# A nanobody against a NusG-like protein

Our target was a NusG-like N-terminal domain-containing protein from Deferribacter.

Target sequence: MQKRWRCIYCKPKSAKIAKFHLERAGYEVFHPLFKEKKRVAGKLNEVTSELFPNYLFVRFELEDYRLVKYTRGVSKVIMGENGEPAEVPEEIILSIKNQMKDGFVVLEKSFEKGEKVYITDGPFKGFEAIFLEEIKPKDRVLILLKTISGELKVEIDESYLQAKK

Starting nanobody, numbered sequentially along the chain: QVQLVESGGGLVQAGGSLRLSCAASGFDDDNAILWWYRQAPGKEREWVAAIYTRGIRAWYADSVKGRFTISRDNAKNTVYLQMNSLKPEDTAVYYCNVFVLDPGSRLFIYWGQGTQVTVSA

Computed backbone of the complex, before any changes:
Amino acid sequence: MQKRWRCIYCKPKSAKIAKFHLERAGYEVFHPLFKEKKRVAGKLNEVTSELFPNYLFVRFELEDYRLVKYTRGVSKVIMGENGEPAEVPEEIILSIKNQMKDGFVVLEKSFEKGEKVYITDGPFKGFEAIFLEEIKPKDRVLILLKTISGELKVEIDESYLQAKK
Amino acid sequence: QVQLVESGGGLVQAGGSLRLSCAASGFDDDNAILWWYRQAPGKEREWVAAIYTRGIRAWYADSVKGRFTISRDNAKNTVYLQMNSLKPEDTAVYYCNVFVLDPGSRLFIYWGQGTQVTVSA
Repeated sequence: MQKRWRCIYCKPKSAKIAKFHLERAGYEVFHPLFKEKKRVAGKLNEVTSELFPNYLFVRFELEDYRLVKYTRGVSKVIMGENGEPAEVPEEIILSIKNQMKDGFVVLEKSFEKGEKVYITDGPFKGFEAIFLEEIKPKDRVLILLKTISGELKVEIDESYLQAKK
Repeated sequence: QVQLVESGGGLVQAGGSLRLSCAASGFDDDNAILWWYRQAPGKEREWVAAIYTRGIRAWYADSVKGRFTISRDNAKNTVYLQMNSLKPEDTAVYYCNVFVLDPGSRLFIYWGQGTQVTVSA
């Protein structure tokens, strides 16, 4: 029987537990994580976040469905339209893995020049601005603030920006 | 029913730019990854860029970093691929793919029909 990448939903706070037991049972498991900056207790910290909260990707043969389903920490196996565990194309798994460095997916904020953005942190928190460009070497961007007295170009940490919705 | 429609392809000279669009319909979920893949004649399909819709996160294949930018218009549920400094090796059919993972329920994977990009020397 051919092994396929499939998806499971974990019990609350159980992704690490489910991964551990599935791997010890001999299954290949993928838990895509990334680093992001969040304000925690008033301080901006780098934290680890799940790309798909509470999901794991697991490679198994269809006949192992019950073994996977009843593994500790697993809530359910995600089902396809045919009533069988949904298949995840390997190329999707590989594309995510190809962006990993030191065990984490490397994500970049994606802004276009001229795009309206919202400032979520720092002295300009709550203001709208126009994205201009990225500034090397890292994690800094140039934005345009429109003020009463004119336009102001400001260099800001990219983690302070979100695309305006 | 989910539909993905790519557009914006065409013929351009090396060093030029194109902007691809992927209009998505049939779902309105903020928890998705949209992908751009490409396939040149006689080659395997390869991944190019991706955007994670929650928090607007993106990542790129090494061959296009610094030249391509993926973005999303949340109001139109449309994903764009801005391709700058195009090279002849960027010539391919470009496909949009969406991967939607609903909390606790369903996985959706859909492909578009593709749009041709041709970069002349």

Every structure and binding effect described here was predicted by computation, and none was measured.

## Y52F, D102L and P103S

Let's begin with a triple mutant. In CDR2, Y52 rested on the target's L51 and hydrogen-bonded to its backbone. In CDR3, D102 made a backbone hydrogen bond to the target's Y55, which P103 only grazed.

Predicted binding was unchanged, so the starting design remained our reference, the best so far. The phenylalanine lost the hydrogen bond but lay against the target's L51 and F52, perhaps compensating. Both new CDR3 residues just brushed Y55.

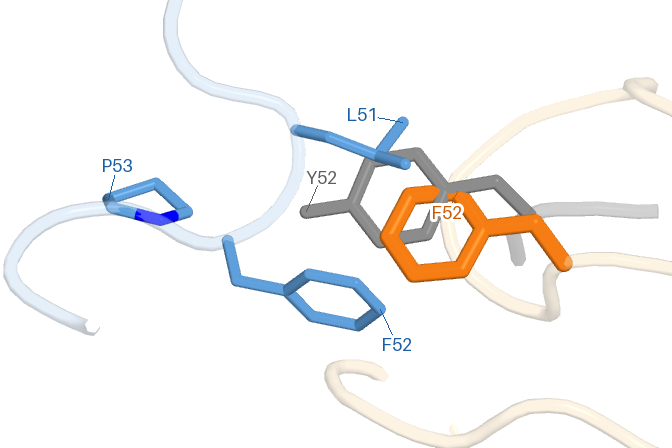
Y52F beside the target's L51, F52 and P53, with the old side chain gray, the new one orange and target residues blue. Each close-up shows one of several predicted models, with close polar atoms joined by dashes; the description keeps to bonds found in a majority of the models.

## I109V

I109, in CDR3, sat against the target's P89. Trimming it to valine was predicted to boost binding, and this mutant became the reference.

Valine kept the proline contact, while the binder's W59 gained packing and a hydrogen bond with the target's S95. The smaller side chain may have let the nanobody settle differently.

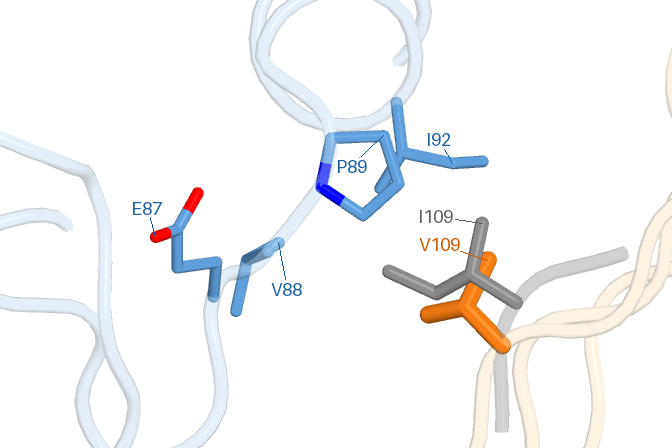
I109V with the target's E87, V88, P89 and I92.

## I56R

In CDR2, I56 touched the target's A163. With arginine there, predicted binding was improved, and we carried the mutation forward.

R56 still touched A163, and added hydrogen bonds with the backbone of the target's S110 and a salt bridge to its E115. A long, charged side chain probably suited this polar patch, despite lost framework contacts with the target's E91 and S110.

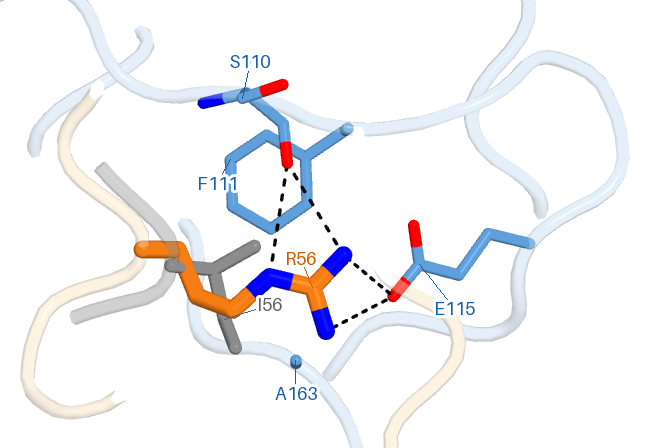
I56R with the target's S110, F111, E115 and A163.

## R57I

Next door, R57 lay along the target's L107 and K109, close to the lysine's positive charge. Isoleucine left predicted binding unchanged and was not kept.

It met the target's L51 and L107, while the binder's W59 lost touch with that L107. Relief from charge repulsion may have balanced the lost packing.

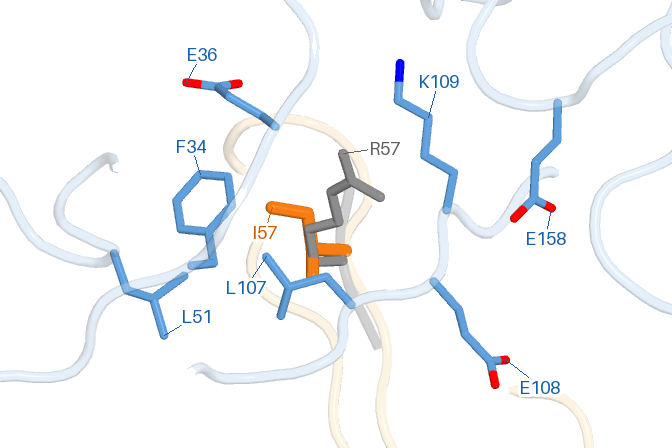
R57I among target residues including L51, L107 and K109.

## G55R, V100M and R106Y

G55, in CDR2, hardly reached the target's K109. In CDR3, V100 had no lasting target contact, and R106 skimmed the target's M79 and E81.

Together, these mutations were predicted to boost binding greatly, giving us a new reference. R55 packed against the target's F34 and L107 and formed a salt bridge with E36, though near the positive K38. Y106 lay on the target's M79 and G80, and M100 still had no partner. The nanobody also shifted, bringing its I33 and W35 onto the target's I96. The added packing plausibly helped, but we cannot assign the gain to any one mutation.

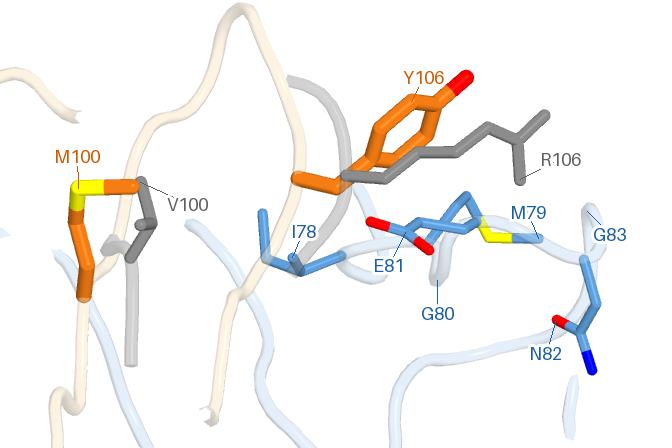
R106Y and V100M, with the target's stretch from I78 to G83.

## R57I

In this reference, R57 still lay on the target's L107 and K109. Now the same substitution was computed to be strongly unfavorable.

Isoleucine again found the target's L51 and L107, but the nanobody moved, and its N31, I33 and Y37 lost the target's F52, I96 and I92, respectively. Arginine apparently helped hold the new orientation. Notice that a mutation tolerated in one background can be costly in another.

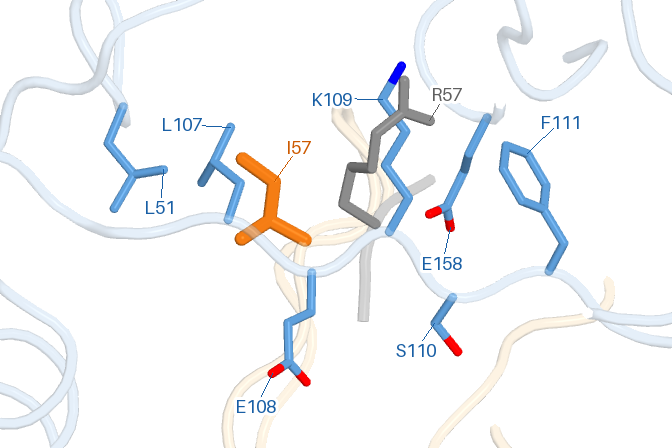
R57I with nearby target residues, including L51, L107 and K109.

## Y106S

Y106, in CDR3, covered the target's M79 and G80. Predicted binding was unchanged with serine, and the reference stood.

Serine made only a glancing contact with the target's I78. So the tyrosine ring seemed dispensable, suggesting that it was not the main source of the triple mutant's gain.

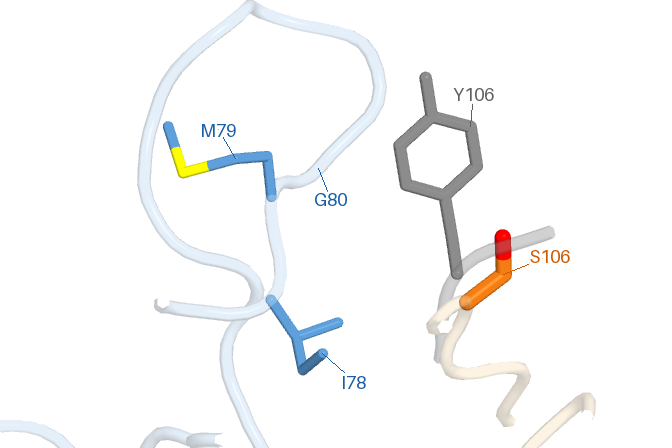
Y106S with the target's I78, M79 and G80.

## R55D, A58R and D102M

R55 held the target's F34, L107 and E36. Also in CDR2, A58 shared a backbone hydrogen bond with the target's E108, while D102 in CDR3 grazed its Y55.

This combination was predicted to diminish binding sharply. D55 gave up the packing and salt bridge and put a negative charge beside the target's E36. R58 kept its backbone bond and added contacts with the target's S110 and E112, and M102 made a backbone bond to Y55. The charge reversal was the likeliest culprit, though it was never tested alone.

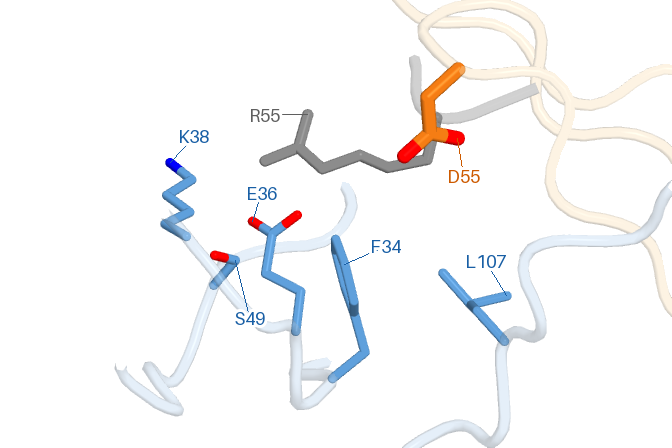
R55D with the target's F34, E36, K38, S49 and L107.

## Y52M

By now, Y52 in CDR2 nestled against the target's F34, L51 and L107, still hydrogen-bonded to the L51 backbone. Methionine greatly reduced predicted binding.

It retained only the packing on L51, and other binder residues lost the target's F52, I92 and I96. Since phenylalanine had been tolerated in our first mutant, the flat aromatic ring probably mattered more than the hydroxyl.

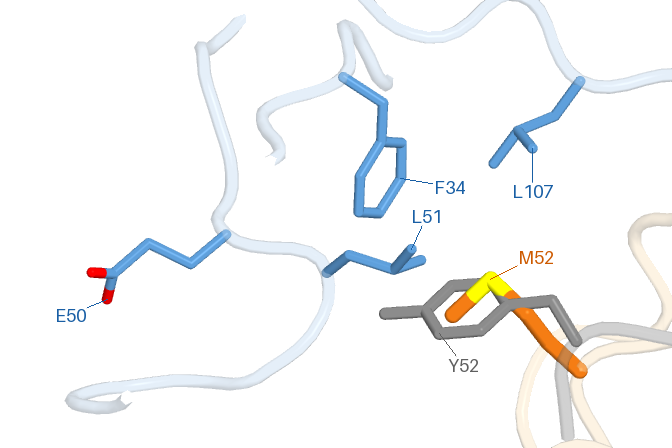
Y52M with the target's F34, E50, L51 and L107.

## Y110I

Y110, at the end of CDR3, hydrogen-bonded to the target's E81. Changing it to isoleucine was computed to be neutral, so tyrosine stayed.

Isoleucine made no persistent target contact. The lost bond evidently contributed little, as often happens when water can take over a polar partner.

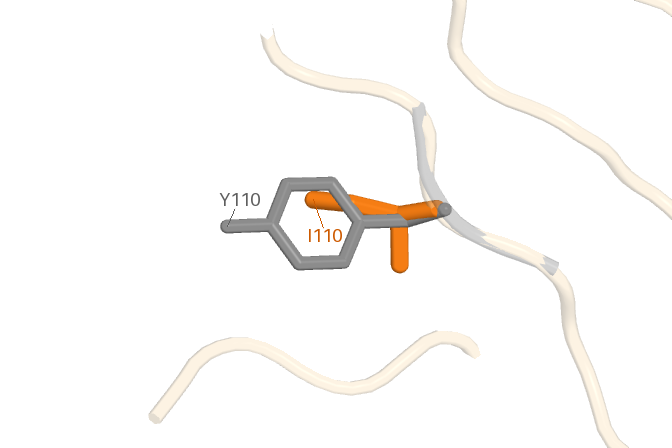
Y110I, with the old binder laid onto the new pose and no target residue near enough to draw.

## I33V

In CDR1, I33 spanned the target's F52 and I96. Shortening it to valine was computed to be unfavorable.

Valine kept F52 but lost I96. The nanobody shifted, and its W35 also came away from the target's I96. Isoleucine's extra carbon seemed to help fill this hydrophobic space.

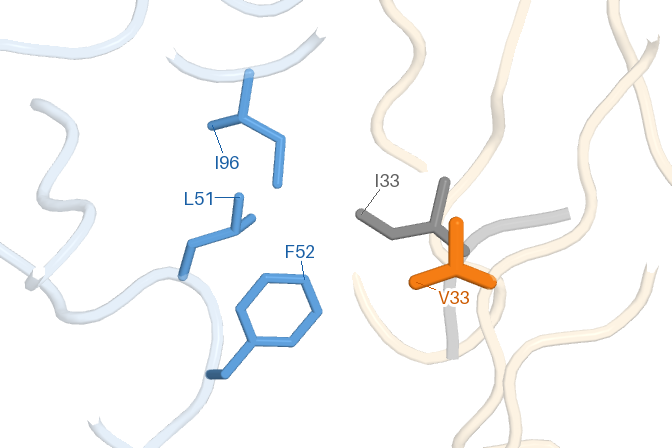
I33V with the target's L51, F52 and I96.

## D102S

Back in CDR3, D102 only brushed the target's Y55. With serine, predicted binding was unchanged, and we kept the reference.

Serine's contact was equally faint, so the aspartate's charge appeared unimportant. The binder's Y106 also left the target's M79 and G80, again without apparent cost.

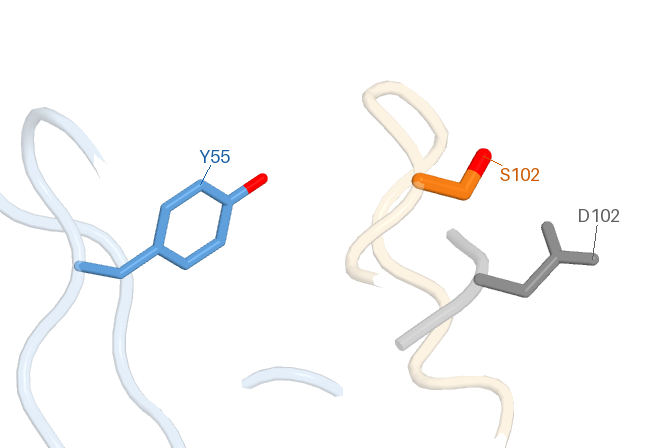
D102S beside the target's Y55.

## R56G

At this stage, R56 in CDR2 engaged the target's S110 through a backbone hydrogen bond. Glycine was predicted to diminish binding severely.

It held no stable target contact, and the binder's R55 and R57 lost their packing on the target's L107 and K109, respectively. Why should a backbone contact need a side chain? Glycine is unusually flexible and may have loosened the whole loop.

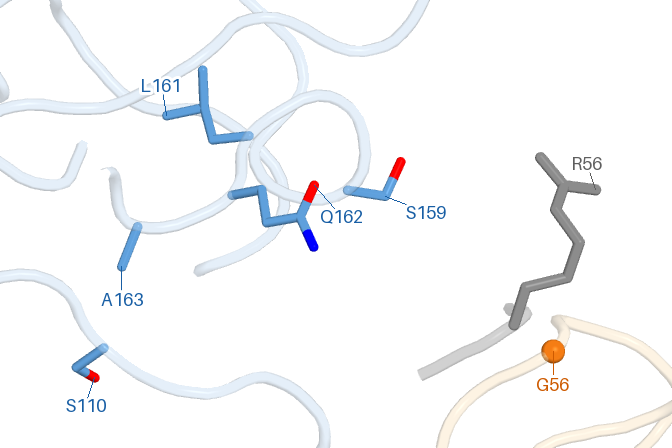
R56G with the target's S110, S159, L161, Q162 and A163.

## I33F

We returned to I33 in CDR1, lying on the target's F52 and I96. Predicted binding was greatly reduced by phenylalanine.

The ring touched F52 but not I96, the nanobody moved, and its W35 lost the target's S95 and I96. Taken with valine, this suggested that the site needed a particular shape as well as hydrophobicity.

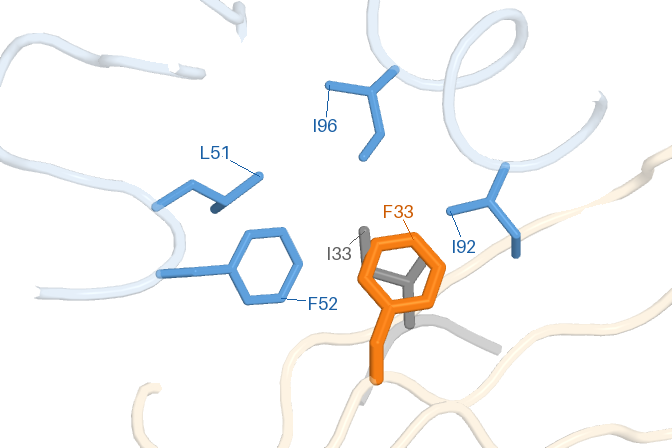
I33F with the target's L51, F52, I92 and I96.

## L107G

The binder's own L107, in CDR3, rested on the target's A86 and V88. Removing its side chain left predicted binding unchanged, and leucine was retained.

Glycine formed a backbone hydrogen bond with the target's M79. The nanobody repositioned, trading some packing for polar contacts, including a salt bridge from its D30 to the target's K165. These changes may have canceled out.

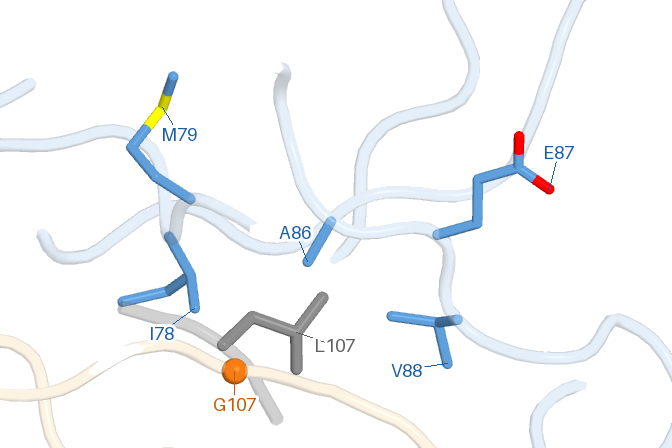
L107G with the target's I78, M79, A86, E87 and V88.

## S105F

S105, also in CDR3, had no consistent contact with the target. Phenylalanine there was computed to be favorable, and this mutant became the reference.

F105 packed against the target's Y9, K76 and I78, and both it and the binder's L107 formed backbone hydrogen bonds with the target's M79. The ring probably made use of an unoccupied surface offering aromatic and aliphatic partners, outweighing a few contacts lost nearby.

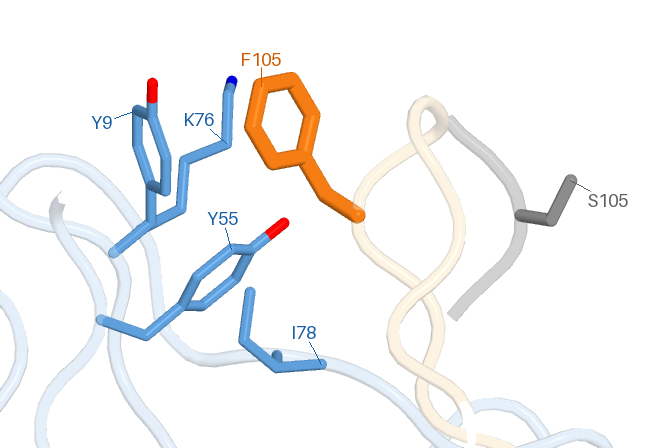
S105F with the target's Y9, Y55, K76 and I78, the old binder laid onto the new pose.

## I33V

With F105 in place, I33 in CDR1 still bridged the target's F52 and I96. Valine once more reduced predicted binding.

It touched only F52, and as the nanobody shifted, its W35 moved from the target's S95 and I96 to P89 and E91. The need for isoleucine's reach apparently held in both backgrounds.

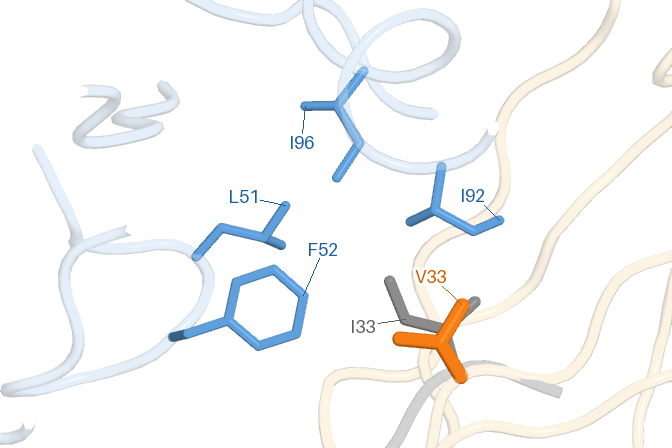
I33V with the target's L51, F52, I92 and I96.

## What this target wants

The best design carried G55R, I56R, V100M, S105F, R106Y and I109V. Its predicted binding was greatly improved over the start, with a confidently modelled interface.

Final sequence: QVQLVESGGGLVQAGGSLRLSCAASGFDDDNAILWWYRQAPGKEREWVAAIYTRRRRAWYADSVKGRFTISRDNAKNTVYLQMNSLKPEDTAVYYCNVFMLDPGFYLFVYWGQGTQVTVSA

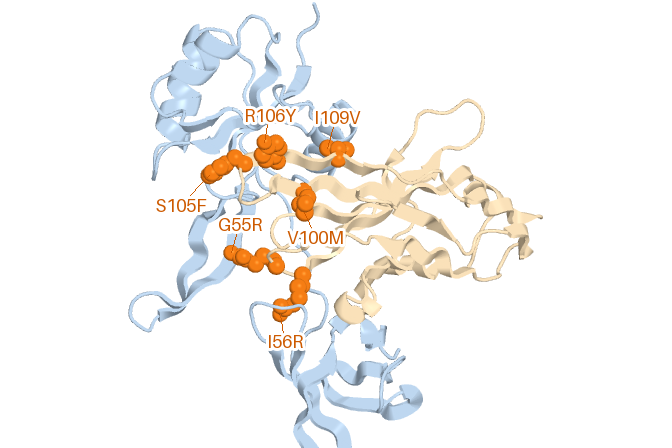
The final complex, with the target pale blue, the binder pale orange and side chains that differ from the start as orange spheres.

So what did the predictions favor? First, a well-fitted hydrophobic center: isoleucine at binder position 33 against the target's F52 and I96, and an aromatic ring at 52 against its F34, L51 and L107. The binder's W35, W59, F99 and L101 packed around these, though none was mutated.

Second, they favored arginines at binder positions 55, 56 and 57, which in the final model paired with the target's E36, D139 and E134, respectively. The case for R55 rested only on combined mutations.

Third, in CDR3, they favored phenylalanine at 105 against the target's Y9, K76 and I78, and valine at 109 against its P89. Binder positions 102, 106, 107 and 110 tolerated the single substitutions tried.

The predictions argued against a smaller or bulkier residue at 33, methionine at 52, glycine at 56, isoleucine at 57 once R55, M100 and Y106 were in place, and probably a negative charge facing the target's E36.